# Fitting a nanobody to a sulfur carrier protein

Let's begin with a phenylalanine. It sat just beyond the target's last strand, ahead of a glycine-rich tail, and in the starting model the nanobody's framework, CDR2 and CDR3 all converged on it. Our target was the bifunctional sulfur carrier protein/thiazole synthase protein from the Terrabacteria group, or possibly just one domain of it.

Here was the target: MKVTIAGNVKDIKEGTTLAQLVVDEKVENPEYVTVTVNDDFVENHDLANVTLKENDVVEFLYFMGGGSF

And here was the starting nanobody: QVQLVESGGGLVQAGGSLRLSCAASGFTISSYRMAWFRRAPGKEREFVAAITRRGGSAYYTDSVKGRFTISRDHAKNTVSLQMNSLRPEDTAVYYCARDRGGIYLSAEEDYDYWGQGTRVTVSA

This is the structural model for those sequences.
């Protein structure tokens, strides 16, 4: 299935979670990354609970210091 | 010309509420993530809250989570900050800012335009 990851369209395996995507994309500082899917924030502790869909748009962002959604 | 103009600041007793507004001109807020920062007396400006381009989700610094709500109104091209259960430590000048598209959303350098600020004073 096709998804956009950090501005690049990629073909990924169906059923891929955000947690797996962070590993596969070798995202820096994966313990601290915040992920957006279609412009919605996903907390780091929820990454394993989100499965990507066809045409999802994913961004990797960082908030320095303490905070939450 | 891009401009951000904050309003709604004032004096309020602890436990009270205020709603700040940020009017944007020269650009459409739906294309940018927007944020509020604040500067308390004698301190550096610090991140308060950010909202996504479409407004589907928001991120808050720990000290305001559950008390403040950032929102946007696309028809009025404004961003708002609803501040409830105010405390004396919330006393600051509050600034609206536009994200330039960086990846460090709590950092001042990710923001290219700022308003002049609106003063909030919370009395004990």
């Amino acid at each position: 299935m096709k998804v956009t990851i950090a501005g690049n369209v990629k073909d990924i395996k169906e059923g891929t979670t955000l947690a797996q995507l962070v590993v596969d994309e070798k995202v820096e500082n994966p313990e601290y990354v915040t992920v957006t899917v279609n412009d919605d924030f996903v907390e780091n502790h929820d990454l394993a609970n989100v499965t990507l869909k066809e045409n999802d748009v994913v961004e990797f962002l960082y908030f320095m210091g303490g905070g939450s959604f | 010309q891009v401009q951000l103009v904050e309003s709604g600041g004032g004096l309020v007793q602890a436990g009270g509420s205020l709603r700040l507004s940020c009017a944007a001109s020269g650009f459409t807020i739906s294309s940018y993530r927007m944020a509020w920062f604040r500067r308390a007396p004698g301190k550096e400006r610090e991140f308060v809250a950010a909202i996504t381009r479409r407004g589907g989700s928001a991120y808050y610094t720990d000290s305001v989570k559950g008390r403040f709500t950032i929102s946007r109104d696309h028809a009025k091209n404004t961003v708002s900050l609803q501040m409830n259960s105010l405390r004396p430590e919330d006393t600051a000048v509050y600034y609206c800012a536009r994200d330039r598209g960086g990846i460090y959303l709590s950092a001042e350098e990710d923001y290219d335009y700022w308003g002049q600020g609106t003063r909030v004073t919370v009395s004990a």

The structures were computed rather than measured, as was every verdict on whether binding rose, fell or held. Numbering ran sequentially along each chain, with no antibody scheme.

That phenylalanine was the target's Phe63. Beside it, CDR3 paired backbone to backbone with target Tyr62. CDR2 reached from target Asp39 and Phe41 to the tail, and binder Arg33 formed a salt bridge with target Glu59. A script chose the edits, always in the binder, and applied them to the best design so far, which I'll call the template.

## 1. Ala58Pro and Tyr104Gly

Ala58 in CDR2 only grazed target Phe41 and Phe69, while Tyr104 in CDR3 lay against target Tyr62 and Met64. Changing them to proline and glycine brought a large predicted loss, and the variant could not be placed reliably. Proline may have strained CDR2, or glycine may have cost CDR3 both packing and rigidity.

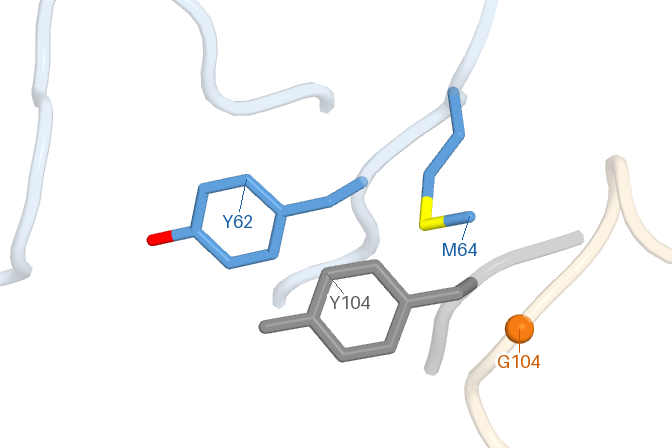
Tyr104Gly is shown with the old side chain in gray, the new residue in orange, and target Tyr62 and Met64 in blue. Dashes in these pictures mark polar contacts in a single prediction; the text goes by what most predictions agree on, which may be fewer bonds.

## 2. Leu105Phe and Ser106Thr

Both edits fell in CDR3. Leu105 touched target Phe41 and Phe63 and shared a backbone hydrogen bond with Tyr62; Ser106 touched target Phe63 and bonded to the Met64 backbone. The variant underperformed in silico. No dependable pose emerged, so crowding around target Phe63 by either larger side chain was only a guess.

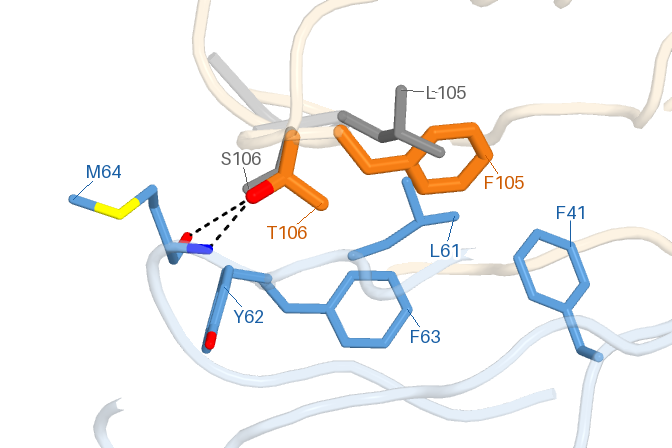
Leu105Phe and Ser106Thr appear with target Phe41, Tyr62, Phe63 and Met64.

## 3. Gly56Pro and Tyr59Trp

Now to CDR2, where Gly56 brushed target Asp40. Tyr59 rested on target Phe63, Gly67, Ser68 and Phe69, hydrogen-bonding to the Gly67 backbone.

This variant outperformed the start in silico and became the template. Trp59 kept those packing partners, added target Thr34 and Phe41, and bonded to the Gly66 backbone instead. Pro56 had no lasting contact, and binder Ser57, Asp62 and Lys65 lost some interactions. The broader ring plausibly filled the aromatic patch better, though proline may also have helped by stiffening the loop.

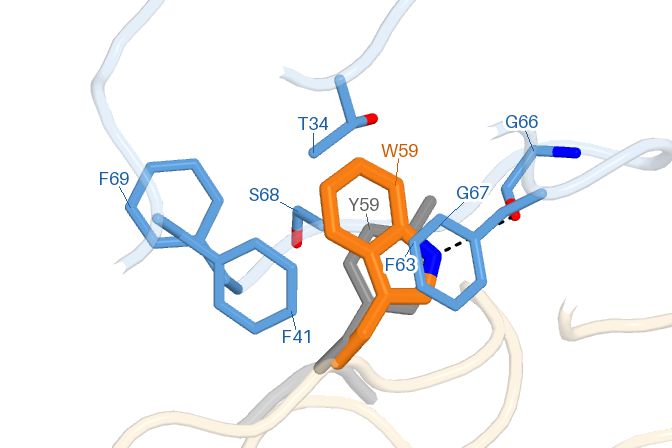
Tyr59Trp is shown among target Thr34, Phe41, Phe63 and Gly66 through Phe69.

## 4. Ile103Pro and Tyr104Phe

Ile103 leaned on target Leu61 and Tyr62 and paired with the latter's backbone. Tyr104 also touched target Tyr62. The result was a predicted loss. Pro103 preserved the backbone bond but gave up the packing, while Phe104 still met target Tyr62. Binder Trp59 and Asp62 also lost hydrogen bonds to the tail, which may have contributed.

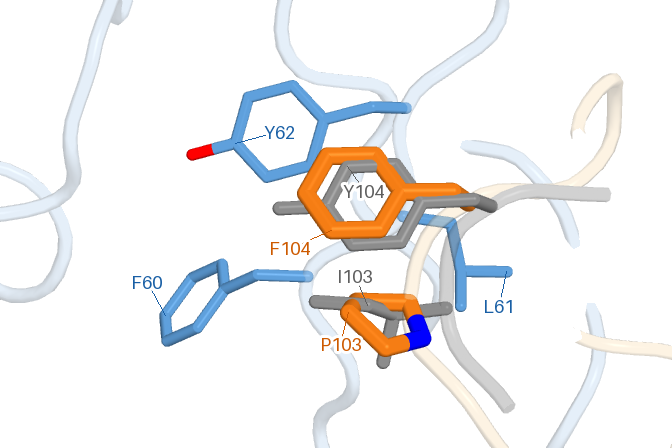
Ile103Pro and Tyr104Phe appear beside target Phe60, Leu61 and Tyr62.

## 5. Arg53Tyr, Ile103Pro and Ala107Ser

Arg53 in CDR2 formed salt bridges with target Asp39 and Glu59. In CDR3, Ile103 lay along target Leu61 and Tyr62, and Ala107 had no regular partner.

Together the edits gave a predicted gain, and all three entered the template. Tyr53 lost the salt bridges but kept its packing and backbone bond with target Asp39. Pro103 retained only its backbone bond, and Ser107 found no partner. Those contacts did not explain the gain, but proline at 103 was evidently compatible with one.

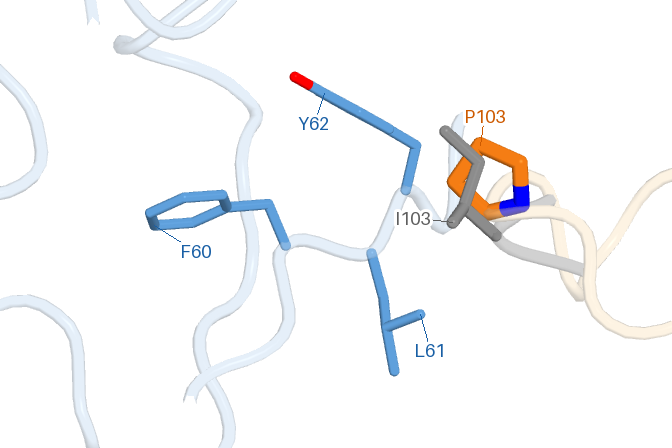
Ile103Pro is shown with target Phe60, Leu61 and Tyr62.

## 6. Ala58Ile and Ser106Arg

Ala58 skimmed target Phe41, Ser68 and Phe69, and Ser106 still engaged target Phe63 and the Met64 backbone. With isoleucine and arginine there, the variant underperformed badly in silico and had no trustworthy pose. Perhaps one or both positions lacked room for a bigger side chain.

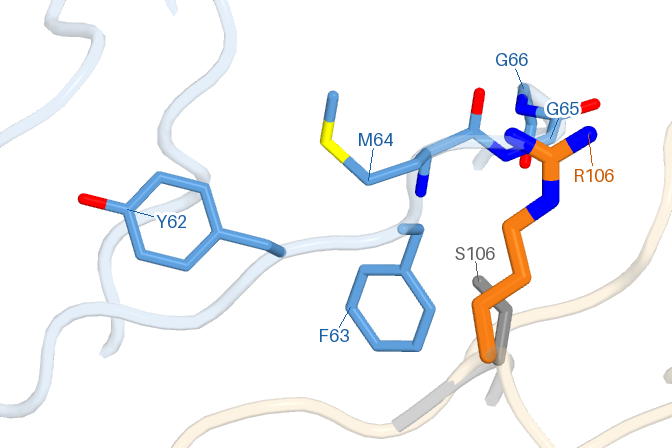
Ser106Arg, laid onto the template's pose, appears with target Tyr62 through Gly66.

## 7. Ala50Val and Ser57Asn

In CDR2, Ala50 made no consistent contact, while Ser57 hydrogen-bonded to target Asp40 and touched Phe41. The variant roughly matched the template in silico and was not adopted. Val50 reached target Phe63, and Asn57 kept serine's interactions while adding packing against target Asp40. Apparently, touching more of the target was not enough.

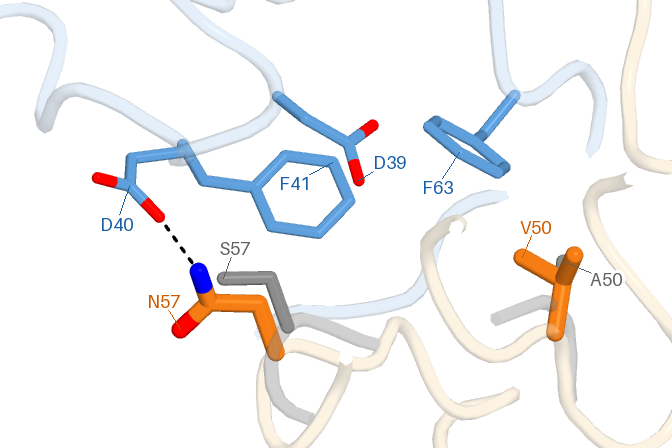
Ala50Val and Ser57Asn are shown with target Asp39, Asp40, Phe41 and Phe63.

## 8. Arg33Lys and Ser57Phe

Arg33 supplied CDR1's salt bridge to target Glu59, and Ser57 sat against target Asp40 and Phe41. A large predicted loss followed, with the binding mode uncertain. Lysine kept the charge but may have lacked arginine's reach, and phenylalanine may have been too bulky for serine's spot.

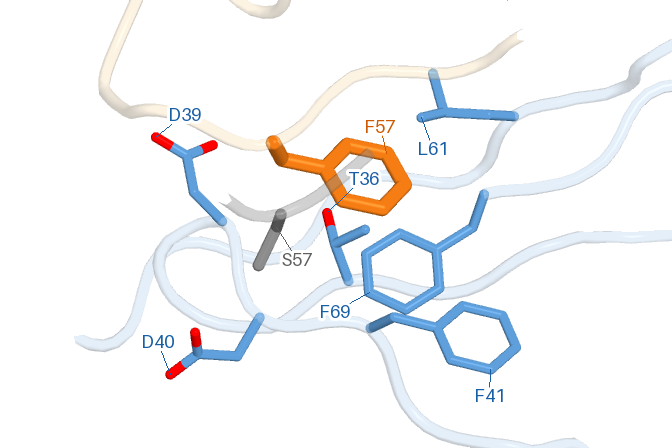
Ser57Phe appears near target Asp39, Asp40, Phe41 and Phe69.

## 9. Trp59Tyr and Ser106Thr

Trp59 spanned the target's Thr34, Phe41, Phe63 and tail, while Ser106 met target Phe63 and Met64. In silico, this pair of edits underperformed by a wide margin, leaving no reliable contacts to inspect. The smaller ring could have been responsible, but so could threonine's extra methyl group, also present in the poorly defined variant 2.

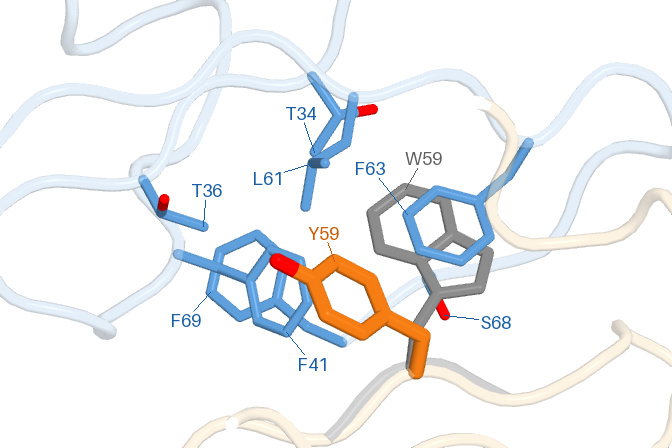
Trp59Tyr, laid onto the template's pose, is shown with target Thr34, Phe41, Phe63 and Phe69.

## 10. Thr52Tyr and Ala58Glu

Thr52 in CDR2 nestled against target Asp39 and Phe41, hydrogen-bonding to the aspartate's side chain and backbone. Ala58 lay at the fringe of target Phe41 and the tail. The predicted loss was large, and no convincing complex emerged. Tyrosine probably could not reproduce threonine's close polar fit, and glutamate may have been unwelcome near an acidic loop.

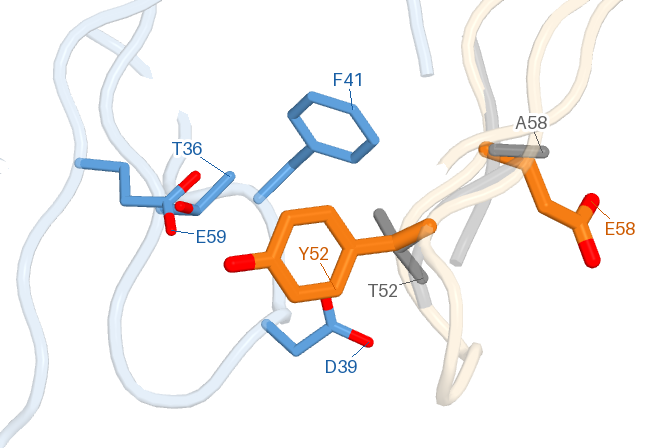
Thr52Tyr and Ala58Glu, laid onto the template's pose, appear with target Thr36, Asp39, Phe41 and Glu59.

## 11. Ile29Phe and Asp110Glu

Neither Ile29 in CDR1 nor Asp110 in CDR3 made sustained contact with the target. One edit introduced a ring, and the other lengthened an acidic side chain.

The variant far outperformed the template in silico and replaced it. The new residues had no regular target partners either, although binder Ser57 exchanged its contacts with target Asp40 and Phe41 for a hydrogen bond to the Phe41 backbone. That hardly explained so large a change. Either edit might have steadied the binding loops from within the nanobody.

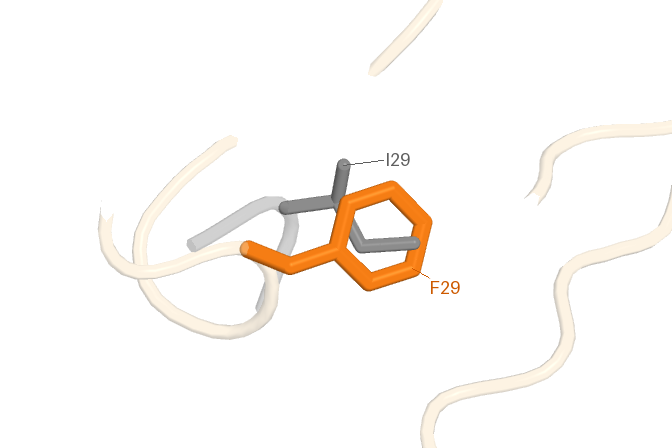
Ile29Phe is shown with no target residue near enough to draw.

## 12. Ser57Tyr and Trp59Tyr

Ser57 now bonded to the backbone of target Phe41, a residue that Trp59 also covered. Putting tyrosine at both positions produced a large predicted loss and an unresolved pose. Like phenylalanine before it, a ring at 57 may have been too big, though the change at 59 was also suspect.

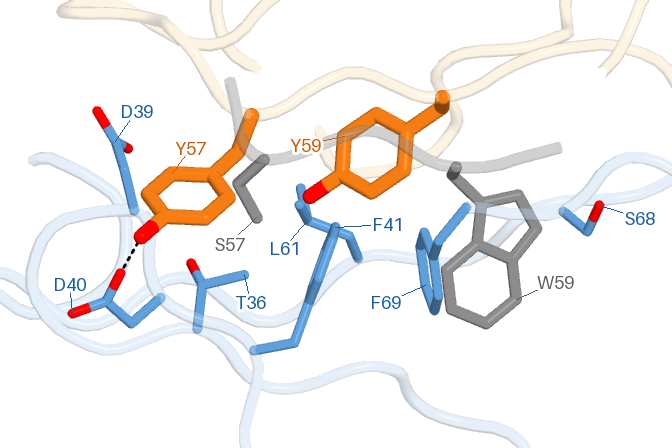
Ser57Tyr and Trp59Tyr appear with target Asp39, Asp40, Phe41, Ser68 and Phe69.

## 13. Phe29Ile, Trp59Tyr and Tyr104Leu

Phe29 stood apart from the target, Trp59 covered its aromatic patch, and Tyr104 rested on target Tyr62. This variant heavily underperformed in silico, and its position on the target was unclear. Each edit shrank an aromatic side chain, so packing could have suffered inside the binder, at the interface, or both.

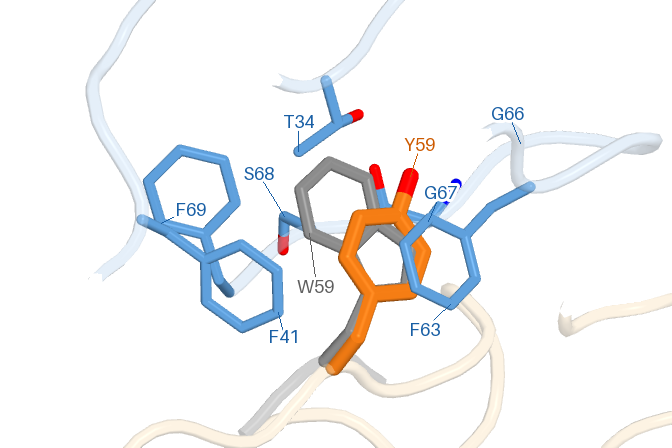
Trp59Tyr is shown against target Thr34, Phe41, Phe63 and Gly66 through Phe69.

## 14. Trp59Tyr and Pro103Asp

In this template, Pro103 both touched target Tyr62 and paired with its backbone, while Trp59 bonded to the backbone of target Gly66. Here we saw a large predicted loss. Tyr59 kept tryptophan's packing partners but bonded to target Gly67, Asp103 held only the backbone bond, and binder Arg33 picked up target Leu61. A smaller ring, or a charge beside a hydrophobic stretch, might have accounted for the loss.

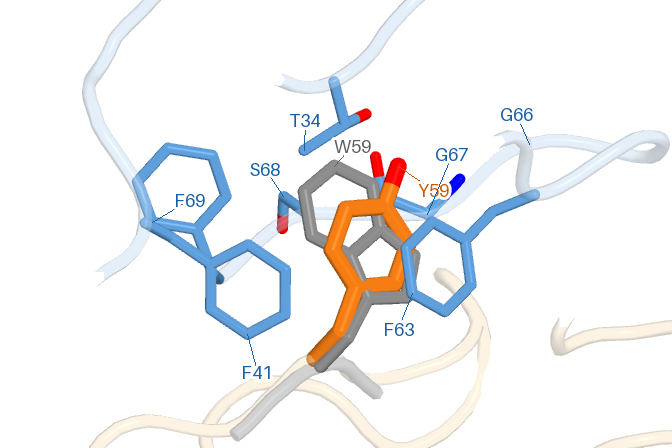
Trp59Tyr appears with target Phe41, Phe63, Gly66 and Gly67.

## 15. Trp59Tyr and Tyr104Phe

These edits kept both positions aromatic, where Trp59 lay across the target's phenylalanines and Tyr104 against target Tyr62. The variant underperformed sharply in silico. Phe104 kept its partner, and Tyr59 touched the same residues as tryptophan, moving its hydrogen bond to target Gly67. Tryptophan's size or bonding geometry seemed a likely factor, but the missing hydroxyl at 104 had also accompanied a predicted loss in variant 4.

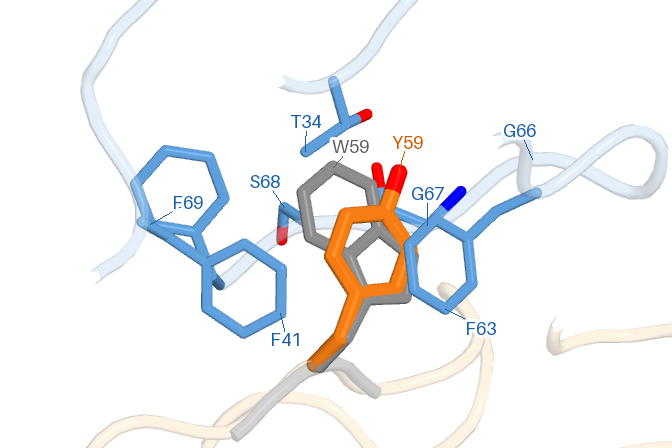
Trp59Tyr is shown beside target Thr34, Phe41, Phe63, Gly67 and Phe69.

## 16. Tyr53Arg and Trp59Tyr

Tyr53, against target Asp39, and Trp59, over the aromatic patch and tail, both returned to their starting identities. The predicted loss was large. Arg53 regained its salt bridges to target Asp39 and Glu59, and binder Arg33 reached target Leu61. However, Tyr59 missed target Thr34 and bonded to Gly67, and binder Thr52 lost its bond to the target's Asp39 side chain. The restored charge pairs apparently could not compensate.

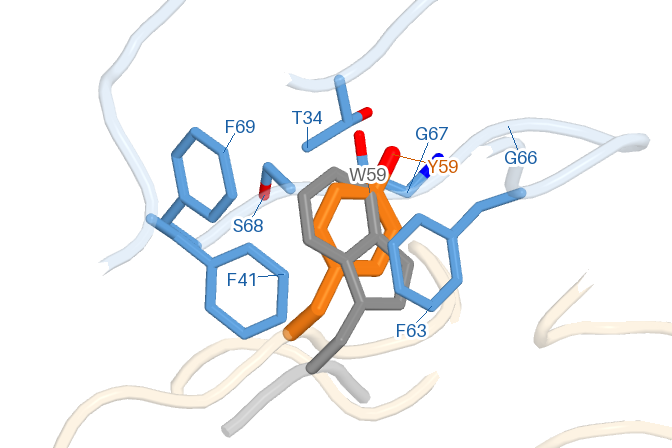
Trp59Tyr appears among target Thr34, Phe41, Phe63, Gly66 and Gly67.

## 17. Thr52Asp and Trp59Phe

Thr52 hydrogen-bonded to target Asp39, and Trp59 to the backbone of target Gly66. With aspartate and phenylalanine, the variant greatly underperformed in silico and yielded no credible pose. Asp52 may have repelled target Asp39, while Phe59 offered less surface and no side-chain hydrogen bond donor.

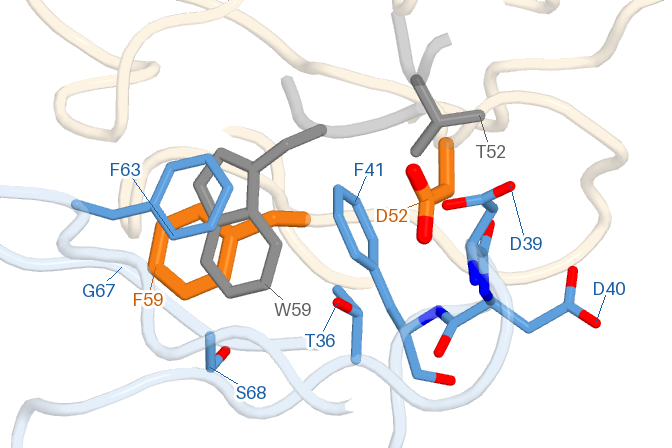
Thr52Asp and Trp59Phe are shown with target Asp39, Asp40, Phe41, Phe63 and Gly67.

## 18. Tyr53Arg, Trp59Tyr and Leu105Ser

Tyr53 met target Asp39, and Trp59 the aromatic patch. Leu105 touched target Leu61 and Phe63 and paired with the Tyr62 backbone.

The outcome was a predicted loss, though milder than in variant 16, which differed only in keeping leucine. Ser105 retained the backbone bond and target Phe63 but released Leu61. Arg53 again formed its salt bridges, binder Thr52 again lost a bond, and Tyr59 this time reached target Thr34. Serine thus seemed to help in this background, perhaps by leaving its neighbours room to settle.

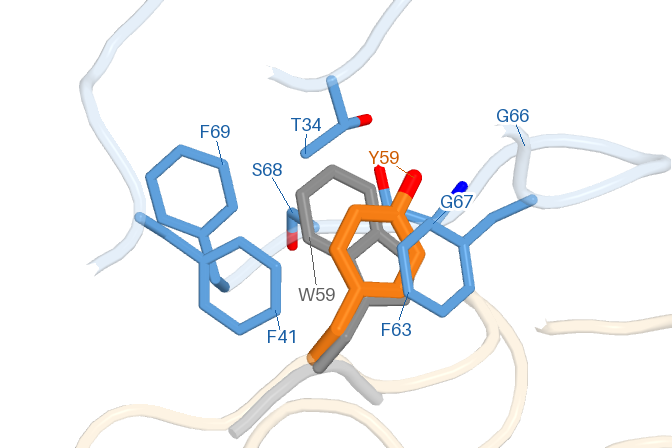
Trp59Tyr appears with target Thr34, Phe41, Phe63 and Gly66 through Phe69.

## What the predictions favored

The best design was variant 11, which far outperformed the start in silico and had a confidently modelled interface. It carried Ile29Phe, Arg53Tyr, Gly56Pro, Tyr59Trp, Ile103Pro, Ala107Ser and Asp110Glu.

Here was its sequence: QVQLVESGGGLVQAGGSLRLSCAASGFTFSSYRMAWFRRAPGKEREFVAAITYRGPSAWYTDSVKGRFTISRDHAKNTVSLQMNSLRPEDTAVYYCARDRGGPYLSSEEEYDYWGQGTRVTVSA

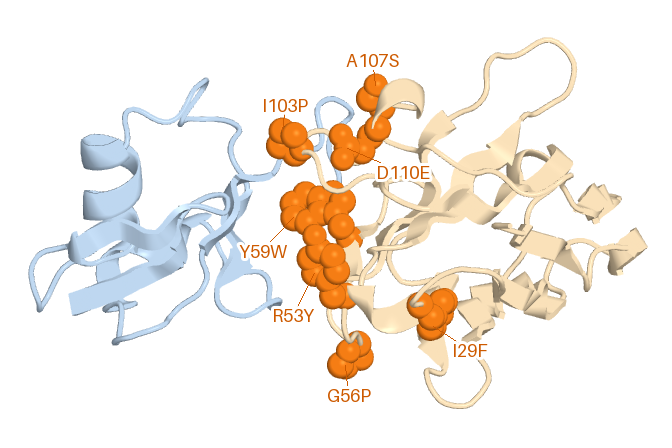
The whole final complex shows the target in pale blue and the binder in pale orange, with side chains that differ from the start as orange spheres.

So what did this target want? The predictions favored tryptophan at binder position 59, spanning target Phe41, Phe63 and Phe69 and hydrogen-bonding to the tail. Every variant that replaced it underperformed, although none changed it alone. Binder Phe47 added cover for target Phe63, while binder Tyr60, Asp62 and Lys65 held the tail's backbone.

Facing the target's acidic residues, the favored binder kept Arg33 for a salt bridge, small polar Thr52 for a close fit, and Arg54 for further hydrogen bonds. Position 53 did not need a charge. In CDR3, it kept backbone bonds from 103 and 105 to target Tyr62, with tyrosine at 104 and serine at 106; leucine's bulk at 105 did not appear essential. Away from the interface, the predictions favored Phe29 and Glu110, introduced as a pair.

The cautions all came from combined edits, so they remained tentative. The predictions favored keeping alanine at binder position 58 and avoiding rings at 57 and 105, anything larger than serine at 106, bulk at 52, and negative charge at 52 or 103.